The target was a DUF2383 domain-containing protein from Candidatus Limadaptatus: MKILREMVRSTTMGIDAIDHVLPYAEDENLVRLMNEQKQSMKDMLCEAKKGLTRDEIEEAEGSKFAKTMLKASSSFSAMMNSDTSHLARMLIEGYETGIVSMQKCLNEMRKAHEEAPLCAKDLIKSYDKNIKALRKYL

The starting nanobody, numbered sequentially along its chain, was: QVQLVESGGGLVQVGGSLRLSCVVSGSVSDFKREGWYRQAPGKRREMVADIDNDGTEIYAGSVKGRFTISRDNAKKTSYLQMNNVKPEDTGVYYCRLLSDRIYWGQGTQVTVSS

Folding the sequences together gives this model.
């Protein structure tokens, strides 16, 4: 199911992004928030995997997109060390990209008269919540 | 009370190796990750290496392929293996532990001489 593969890809990228941002975080409230967001994505990743084969999971988790985004992010590490606002911006932009990708999958399923799994709709809601919680750090 | 104590610093020749240790004393609820940072004279402290509770390792580009982070959970100790050291690696090395809080060690000096 394409939407479950997209869920695995998106949450894998989000978890990787948080793992690369956390070493630069200096605000303990932001650290706590990012730990919560990482765990929420891990839970949804686990749920999405239940509907996929091993090969589908490996392809989705092994995405070159996740590695490429993290390399681009790490090239600005010196700037990130001094700016909590930049960390929040990076995460917010990542969540918005994930929402767009997931919403496109939902729209395709609706047009095909297919019922989307509840976990896919929950992921979009979770990303919206995560963005809202990050805005005060901008 | 949580305390982080670094050890293993000292003088090392260019191209040599050194192993830093960071021992955590006290109880840390909800451990998430541990890392090594360094500060050269006149520079900001920078991330060198980090390892999370799942074992995922992250390295600064300047040390990738030369340094290795590891953790012994039973000893509550992290290690930074520094190989093929360069003059640019000179600085004070700090360990950092992250839960829902941030803990720092006191630092240990590493000096790379030619």
């Amino acid at each position: 199911m394409k939407i479950l593969r997209e869920m695995v890809r998106s949450t894998t990228m989000g978890i990787d992004a948080i793992d690369h941002v956390l070493p630069y975080a200096e605000d303990e409230n932001l650290v706590r928030l990012m730990n919560e967001q990482k765990q929420s994505m891990k839970d949804m990743l686990c749920e999405a995997k239940k509907g996929l084969t091993r090969d589908e999971i490996e392809e989705a988790e092994g995405s070159k997109f996740a590695k490429t985004m993290l390399k681009a992010s790490s090239s600005f590490s010196a700037m990130m060390n001094s700016d909590t606002s930049h960390l929040a911006r990076m995460l917010i932009e990542g969540y918005e990209t994930g929402i767009v990708s997931m919403q496109k999958c939902l729209n395709e399923m609706r047009k095909a008269h297919e019922e989307a799994p509840l976990c896919a709709k929950d992921l979009i809601k979770s990303y919206d919540k995560n963005i809202k919680a990050l805005r005060k750090y901008l | 009370q949580v305390q982080l104590v670094e050890s293993g610093g000292g003088l090392v020749q260019v191209g040599g190796s050194l192993r830093l240790s960071c021992v955590v004393s006290g109880s840390v609820s909800d451990f998430k990750r541990e890392g090594w940072y360094r500060q050269a004279p006149g520079k900001r402290r920078e991330m060198v290496a980090d390892i999370d509770n799942d074992g995922t390792e992250i390295y600064a580009g300047s040390v990738k392929g030369r340094f290795t982070i590891s953790r012994d959970n039973a000893k509550k100790t992290s290690y930074l293996q520094m190989n093929n050291v360069k003059p640019e690696d000179t600085g004070v090395y700090y360990c950092r532990l992250l839960s829902d809080r941030i803990y720092w060690g006191q630092g240990t000096q590493v000096t790379v001489s030619s």

All structures and binding effects here are computed predictions, not experimental measurements.

The first round combined R33D in CDR1 with I102K in CDR3. The binder's Arg33 had formed a salt bridge with target Asp19, hydrogen-bonded to its backbone and leaned on Leu22. Ile102 had rested against target Glu26, Glu28 and Val31, with a backbone hydrogen bond to Glu28. According to the structural model, the pair sharply decreased binding, and no reliable pose emerged. An aspartate facing Asp19 probably turned attraction into repulsion, though the lysine may have contributed.

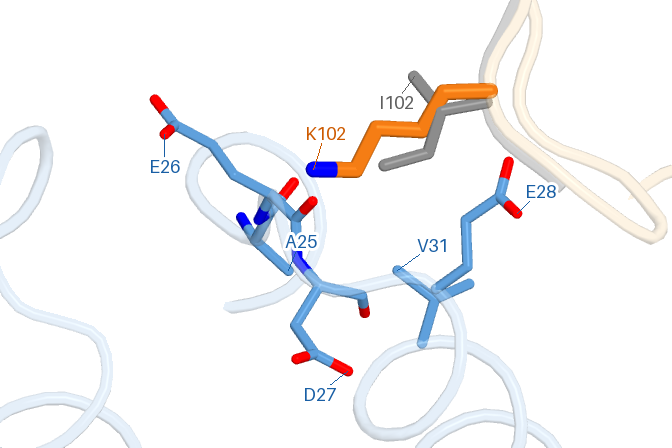
I102K overlaid on the earlier pose near Glu26, Glu28 and Val31, with the old side chain gray, the new one orange and target residues blue. Dashes in these pictures mark polar contacts in a single prediction; the text counts only contacts that most of the models share.

Round two, again from the starting design, paired R33Y with L98I in CDR3, where leucine had touched target Val31. With these in the binder, predicted affinity fell steeply, and the complex could not be placed with confidence. Tyrosine cannot replace arginine's charge, and isoleucine's earlier branching may also have fitted poorly.

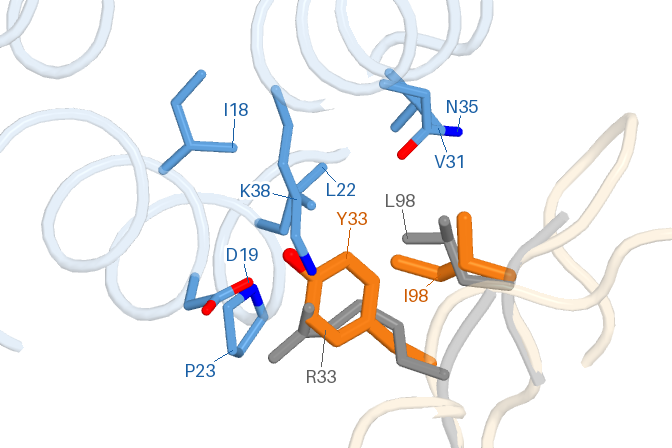
R33Y and L98I overlaid on the earlier pose near target Asp19, Leu22 and Val31.

R33V and L98Y then altered the same contacts with target Asp19 and Val31. They likely disfavored complex formation, and heavily, leaving no dependable pose. Valine is short and uncharged, while tyrosine may have crowded the leucine's site.

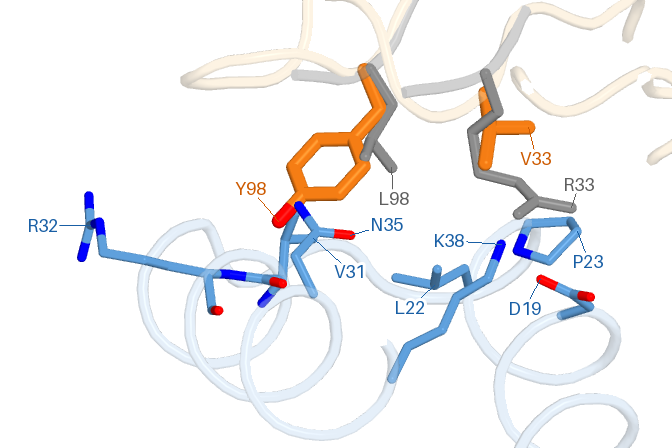
R33V and L98Y overlaid on the earlier pose near target Asp19, Leu22 and Val31.

Round four brought F31D in CDR1, where phenylalanine had no steady contact, and S99N in CDR3, where the backbone hydrogen-bonded to target Asn35. Swapping them in gave a stronger predicted binder, which became the baseline. Asp31 stayed off the target, and Asn99 kept the backbone bond. Elsewhere, the binder's Met47 gained a backbone hydrogen bond to target Asn81, Lys32 left target Asn35, and Arg33 no longer sat near the like-charged target Lys38. That settling may have helped, but neither mutation's own contacts explained the gain.

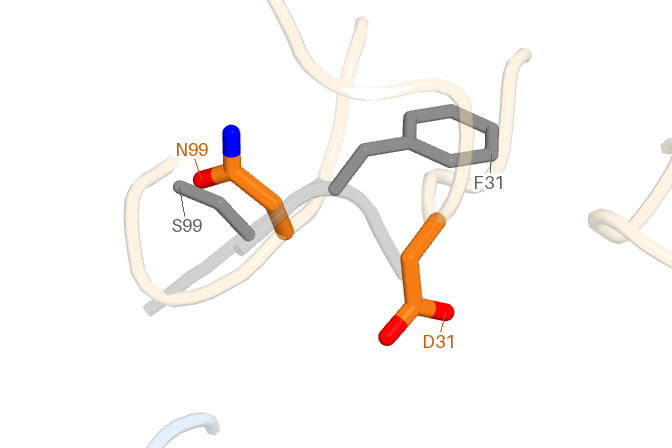
S99N and F31D, with no target residue close enough to be drawn.

Next came S29L, at a CDR1 serine without steady contact, and I102F, at the isoleucine lying along target Glu26, Asp27, Glu28 and Val31. The model had binding dropping far below the baseline, with no trustworthy pose. Either a bulky ring at the interface or a disturbed CDR1 could have been responsible.

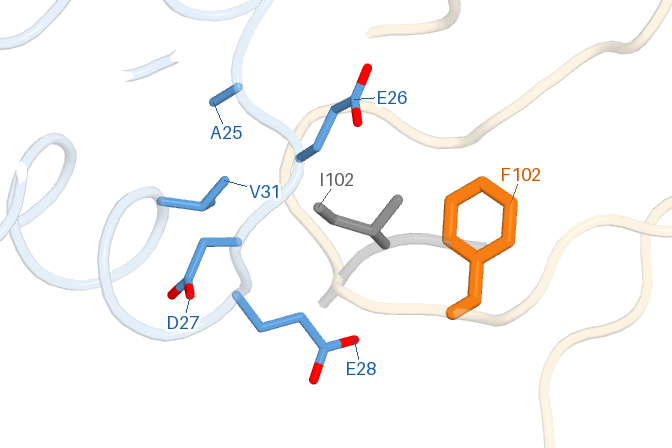
I102F overlaid on the earlier pose near target Ala25 through Glu28 and Val31.

Round six coupled I102F with T56D, at a CDR2 threonine that had not engaged the target. With these in place, predicted affinity roughly held, and the baseline stayed. Phe102 kept the isoleucine's contacts, and Asp56 made no lasting ones. The binder's Arg44 gained a hydrogen bond to the backbone of target Asn81, while Arg96 lost its bond to target Leu22. The ring could apparently fit, which cast suspicion back on S29L.

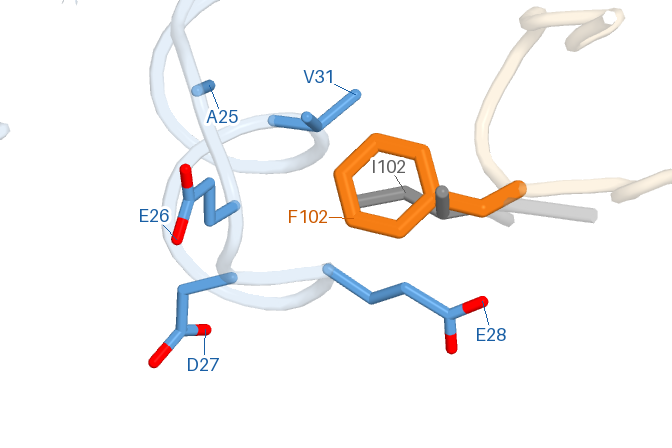
I102F beside target Ala25 through Glu28 and Val31.

N99Q and I102L followed, changing the CDR3 residues that made backbone bonds to target Asn35 and Glu28. Together they likely disfavored complex formation by a wide margin. Gln99 only grazed Asn35, and Leu102 retained just its contact with Glu26. The binder's Arg96 lost its hydrogen bond to target Pro23, Asp100 lost its bond to Asn35, and Arg101 stopped packing against Glu28. Although chemically conservative, the mutations seemed to have loosened the whole loop.

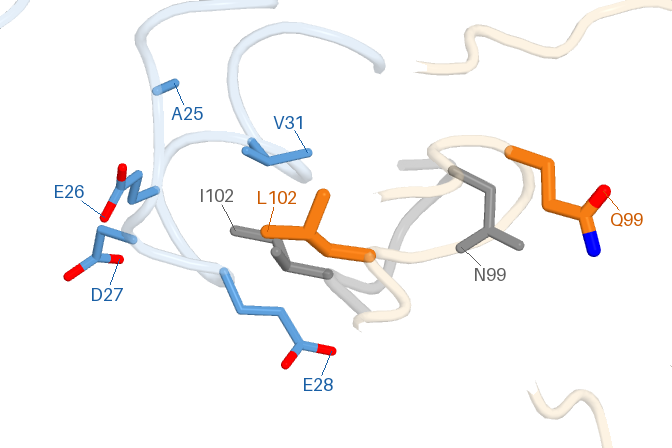
I102L and N99Q, shown with target Ala25 through Glu28 and Val31.

Round eight made D52N and E57A in CDR2. The binder's Asp52 had sat close to target Asp19, like charge against like, while Glu57 had no steady contact. The swap left a stronger predicted binder, and this became the baseline, carrying F31D and S99N along. Asn52 just brushed Asp19, Ala57 stayed clear, and the binder's Arg44 picked up a hydrogen bond to the backbone of target Asn81. Relief of repulsion was the plausible reason, though both mutations removed negative charge and neither was tried alone.

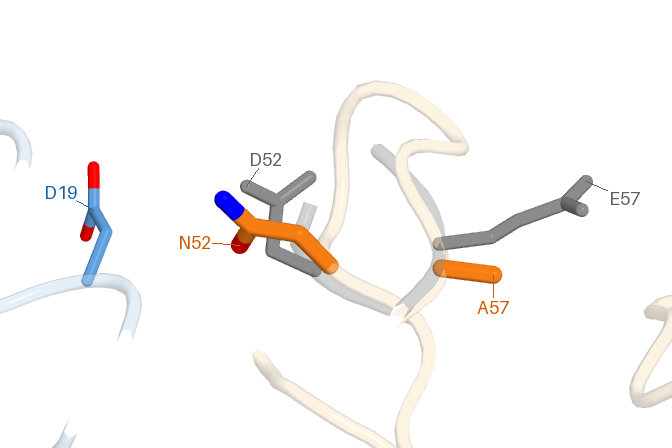
D52N and E57A, shown with target Asp19.

I102F was then combined with E34M in CDR1. The binder's Glu34 had no steady contact, and Ile102 still met target Glu26, Glu28 and Val31. According to the model, binding decreased drastically, with no convincing pose. Since the phenylalanine had been tolerated once, E34M was the likelier cause, perhaps through an effect on the binder's own structure.

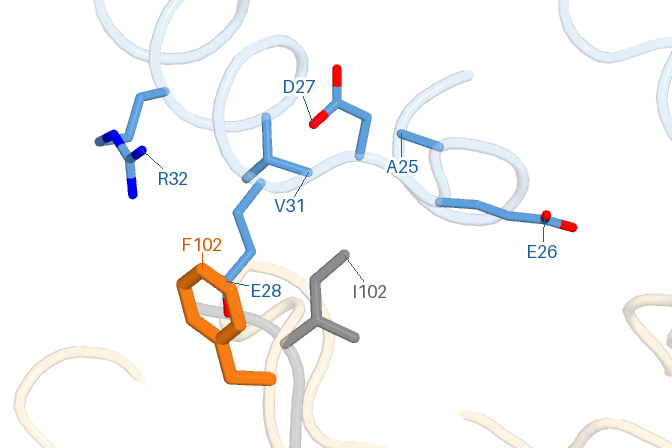
I102F overlaid on the earlier pose near target Glu26, Glu28, Val31 and Arg32.

Round ten introduced R33W and R101I. The binder's Arg33 had paired with target Asp19 and lain against Leu22 and Pro23, while Arg101 in CDR3 had formed a salt bridge with target Glu28. Once both were in, predicted affinity plunged, and the binding geometry was uncertain. Hydrophobic replacements presumably left both acidic residues without their charged partners.

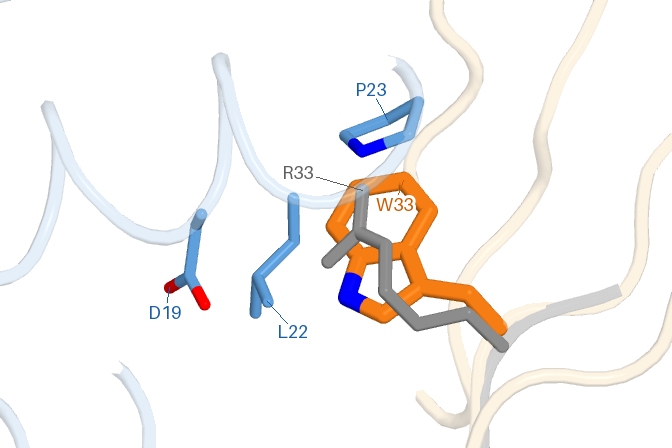
R33W overlaid on the earlier pose near target Asp19, Leu22 and Pro23.

R96M and D100M came next, both in CDR3. Arg96 had hydrogen-bonded to the backbone of target Leu22, Pro23 and Ala25, and Asp100 had touched target Arg32 and hydrogen-bonded to Asn35. The pair likely disfavored complex formation severely, and no credible pose was found. Methionine has length but neither the donors to satisfy backbone carbonyls nor aspartate's polar tip.

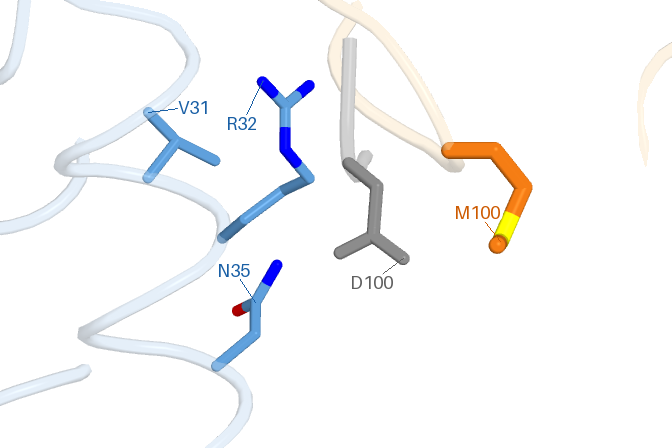
D100M overlaid on the earlier pose near target Val31, Arg32 and Asn35.

Round twelve tried K32Y, at a CDR1 lysine now without steady contact, and L98T, at the leucine touching target Leu22 and Val31. Swapping them in left about as good a predicted binder, so the baseline stood. Tyr32 remained off the target, Thr98 kept Val31 but lost Leu22, and the binder's Met47 slipped off target Pro23. A smaller side chain seemed sufficient here.

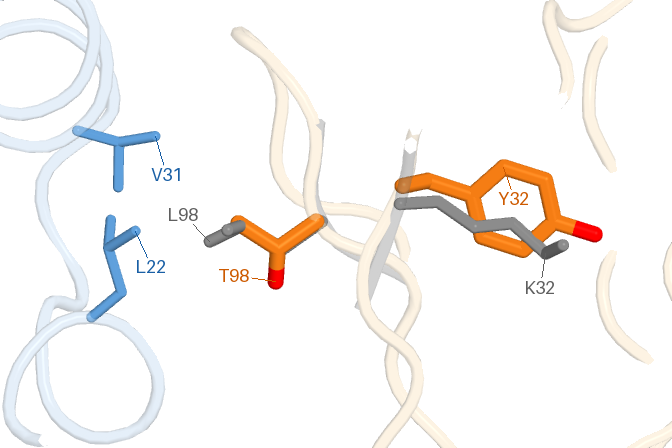
L98T and K32Y, shown with target Leu22 and Val31.

R33E and D100E then changed the binder's partners for target Asp19 and for target Arg32 and Asn35. The model showed a large decrease in binding and gave no secure pose. Charge reversal opposite Asp19 was the obvious suspect, although the longer acid at position 100 could also have hurt.

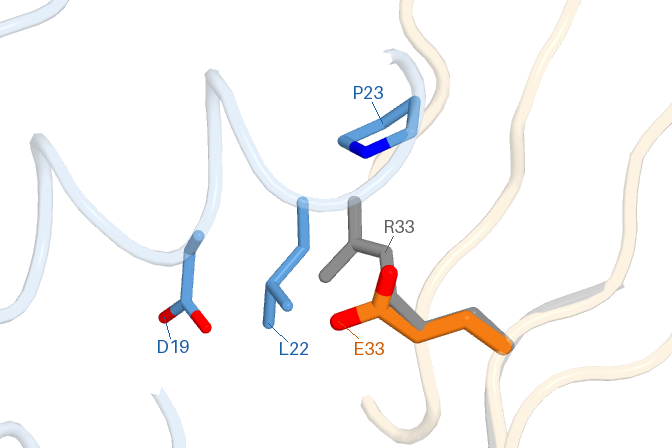
R33E overlaid on the earlier pose near target Asp19, Leu22 and Pro23.

Round fourteen joined L98T and I102F, at the two CDR3 residues resting on target Val31. With both in the binder, predicted affinity was about unchanged, and neither was kept. Thr98 again lost target Leu22, while Phe102 added Asp27. The binder's Asp100 gained a backbone hydrogen bond to target Arg32, but Arg101 lost its salt bridge and Arg96 lost its bond to Leu22 and its packing on Pro23. Gains and losses apparently balanced.

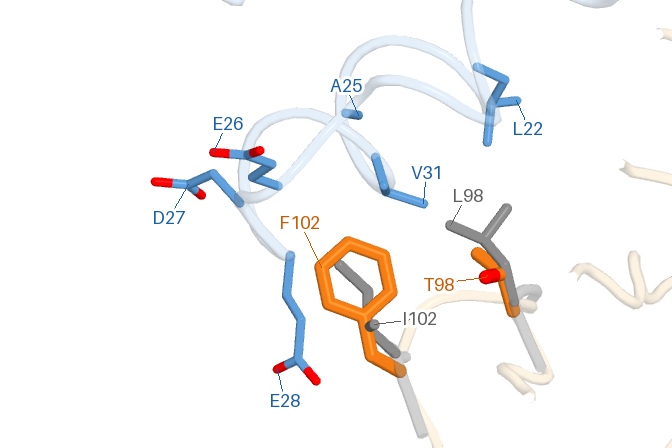
I102F and L98T beside target Leu22, Glu26, Asp27, Glu28 and Val31.

I102F was also paired with D50S in CDR2, where aspartate had lain against target Pro23. This combination likely disfavored complex formation, though less drastically than the earlier losses. Ser50 still touched Pro23, and Phe102 again reached Asp27. However, the binder's Arg33 lost its hold on Pro23 and on the Asp19 backbone, and came near target Lys38, while Arg96 lost its bond to Leu22. Asp50 may have been helping to position Arg33.

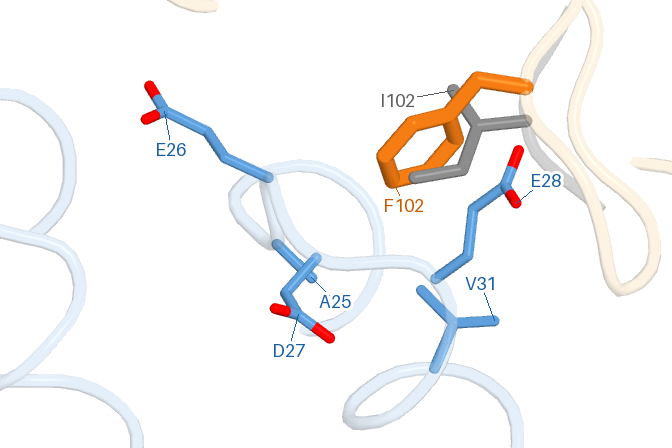
I102F beside target Ala25 through Glu28 and Val31.

The best design overall was that of round eight, carrying F31D, D52N, E57A and S99N, with a confidently modelled interface and better predicted binding than the start: QVQLVESGGGLVQVGGSLRLSCVVSGSVSDDKREGWYRQAPGKRREMVADINNDGTAIYAGSVKGRFTISRDNAKKTSYLQMNNVKPEDTGVYYCRLLNDRIYWGQGTQVTVSS

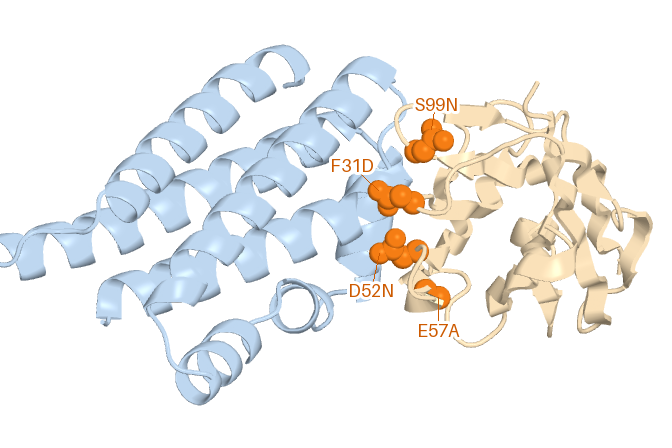
The final complex, with the target pale blue, the binder pale orange and the mutated side chains as orange spheres.

The predictions favored a binder that meets this acidic surface with arginines: Arg33 at target Asp19, Arg101 at Glu28, and Arg96 at the backbone of Leu22, Pro23 and Ala25. The case was strongest for Arg33, whose every replacement fared badly, though always alongside another mutation. They also favored neutral Asn52 near Asp19, Asp50 against Pro23, and short polar Asn99 and Asp100 at Asn35. Around target Val31, binder position 98 took leucine or threonine, and position 102 took isoleucine or, without evident benefit, phenylalanine. The framework supplied further modelled contacts, with Tyr37 and Met47 at target Pro23 and Arg44 at Glu26 and Asn81. The predictions argued against acids facing Asp19, hydrophobic substitutes for the arginines and, more tentatively, longer side chains at 99 and 100 or mutations at binder Ser29 and Glu34, even though those last positions made no steady contact.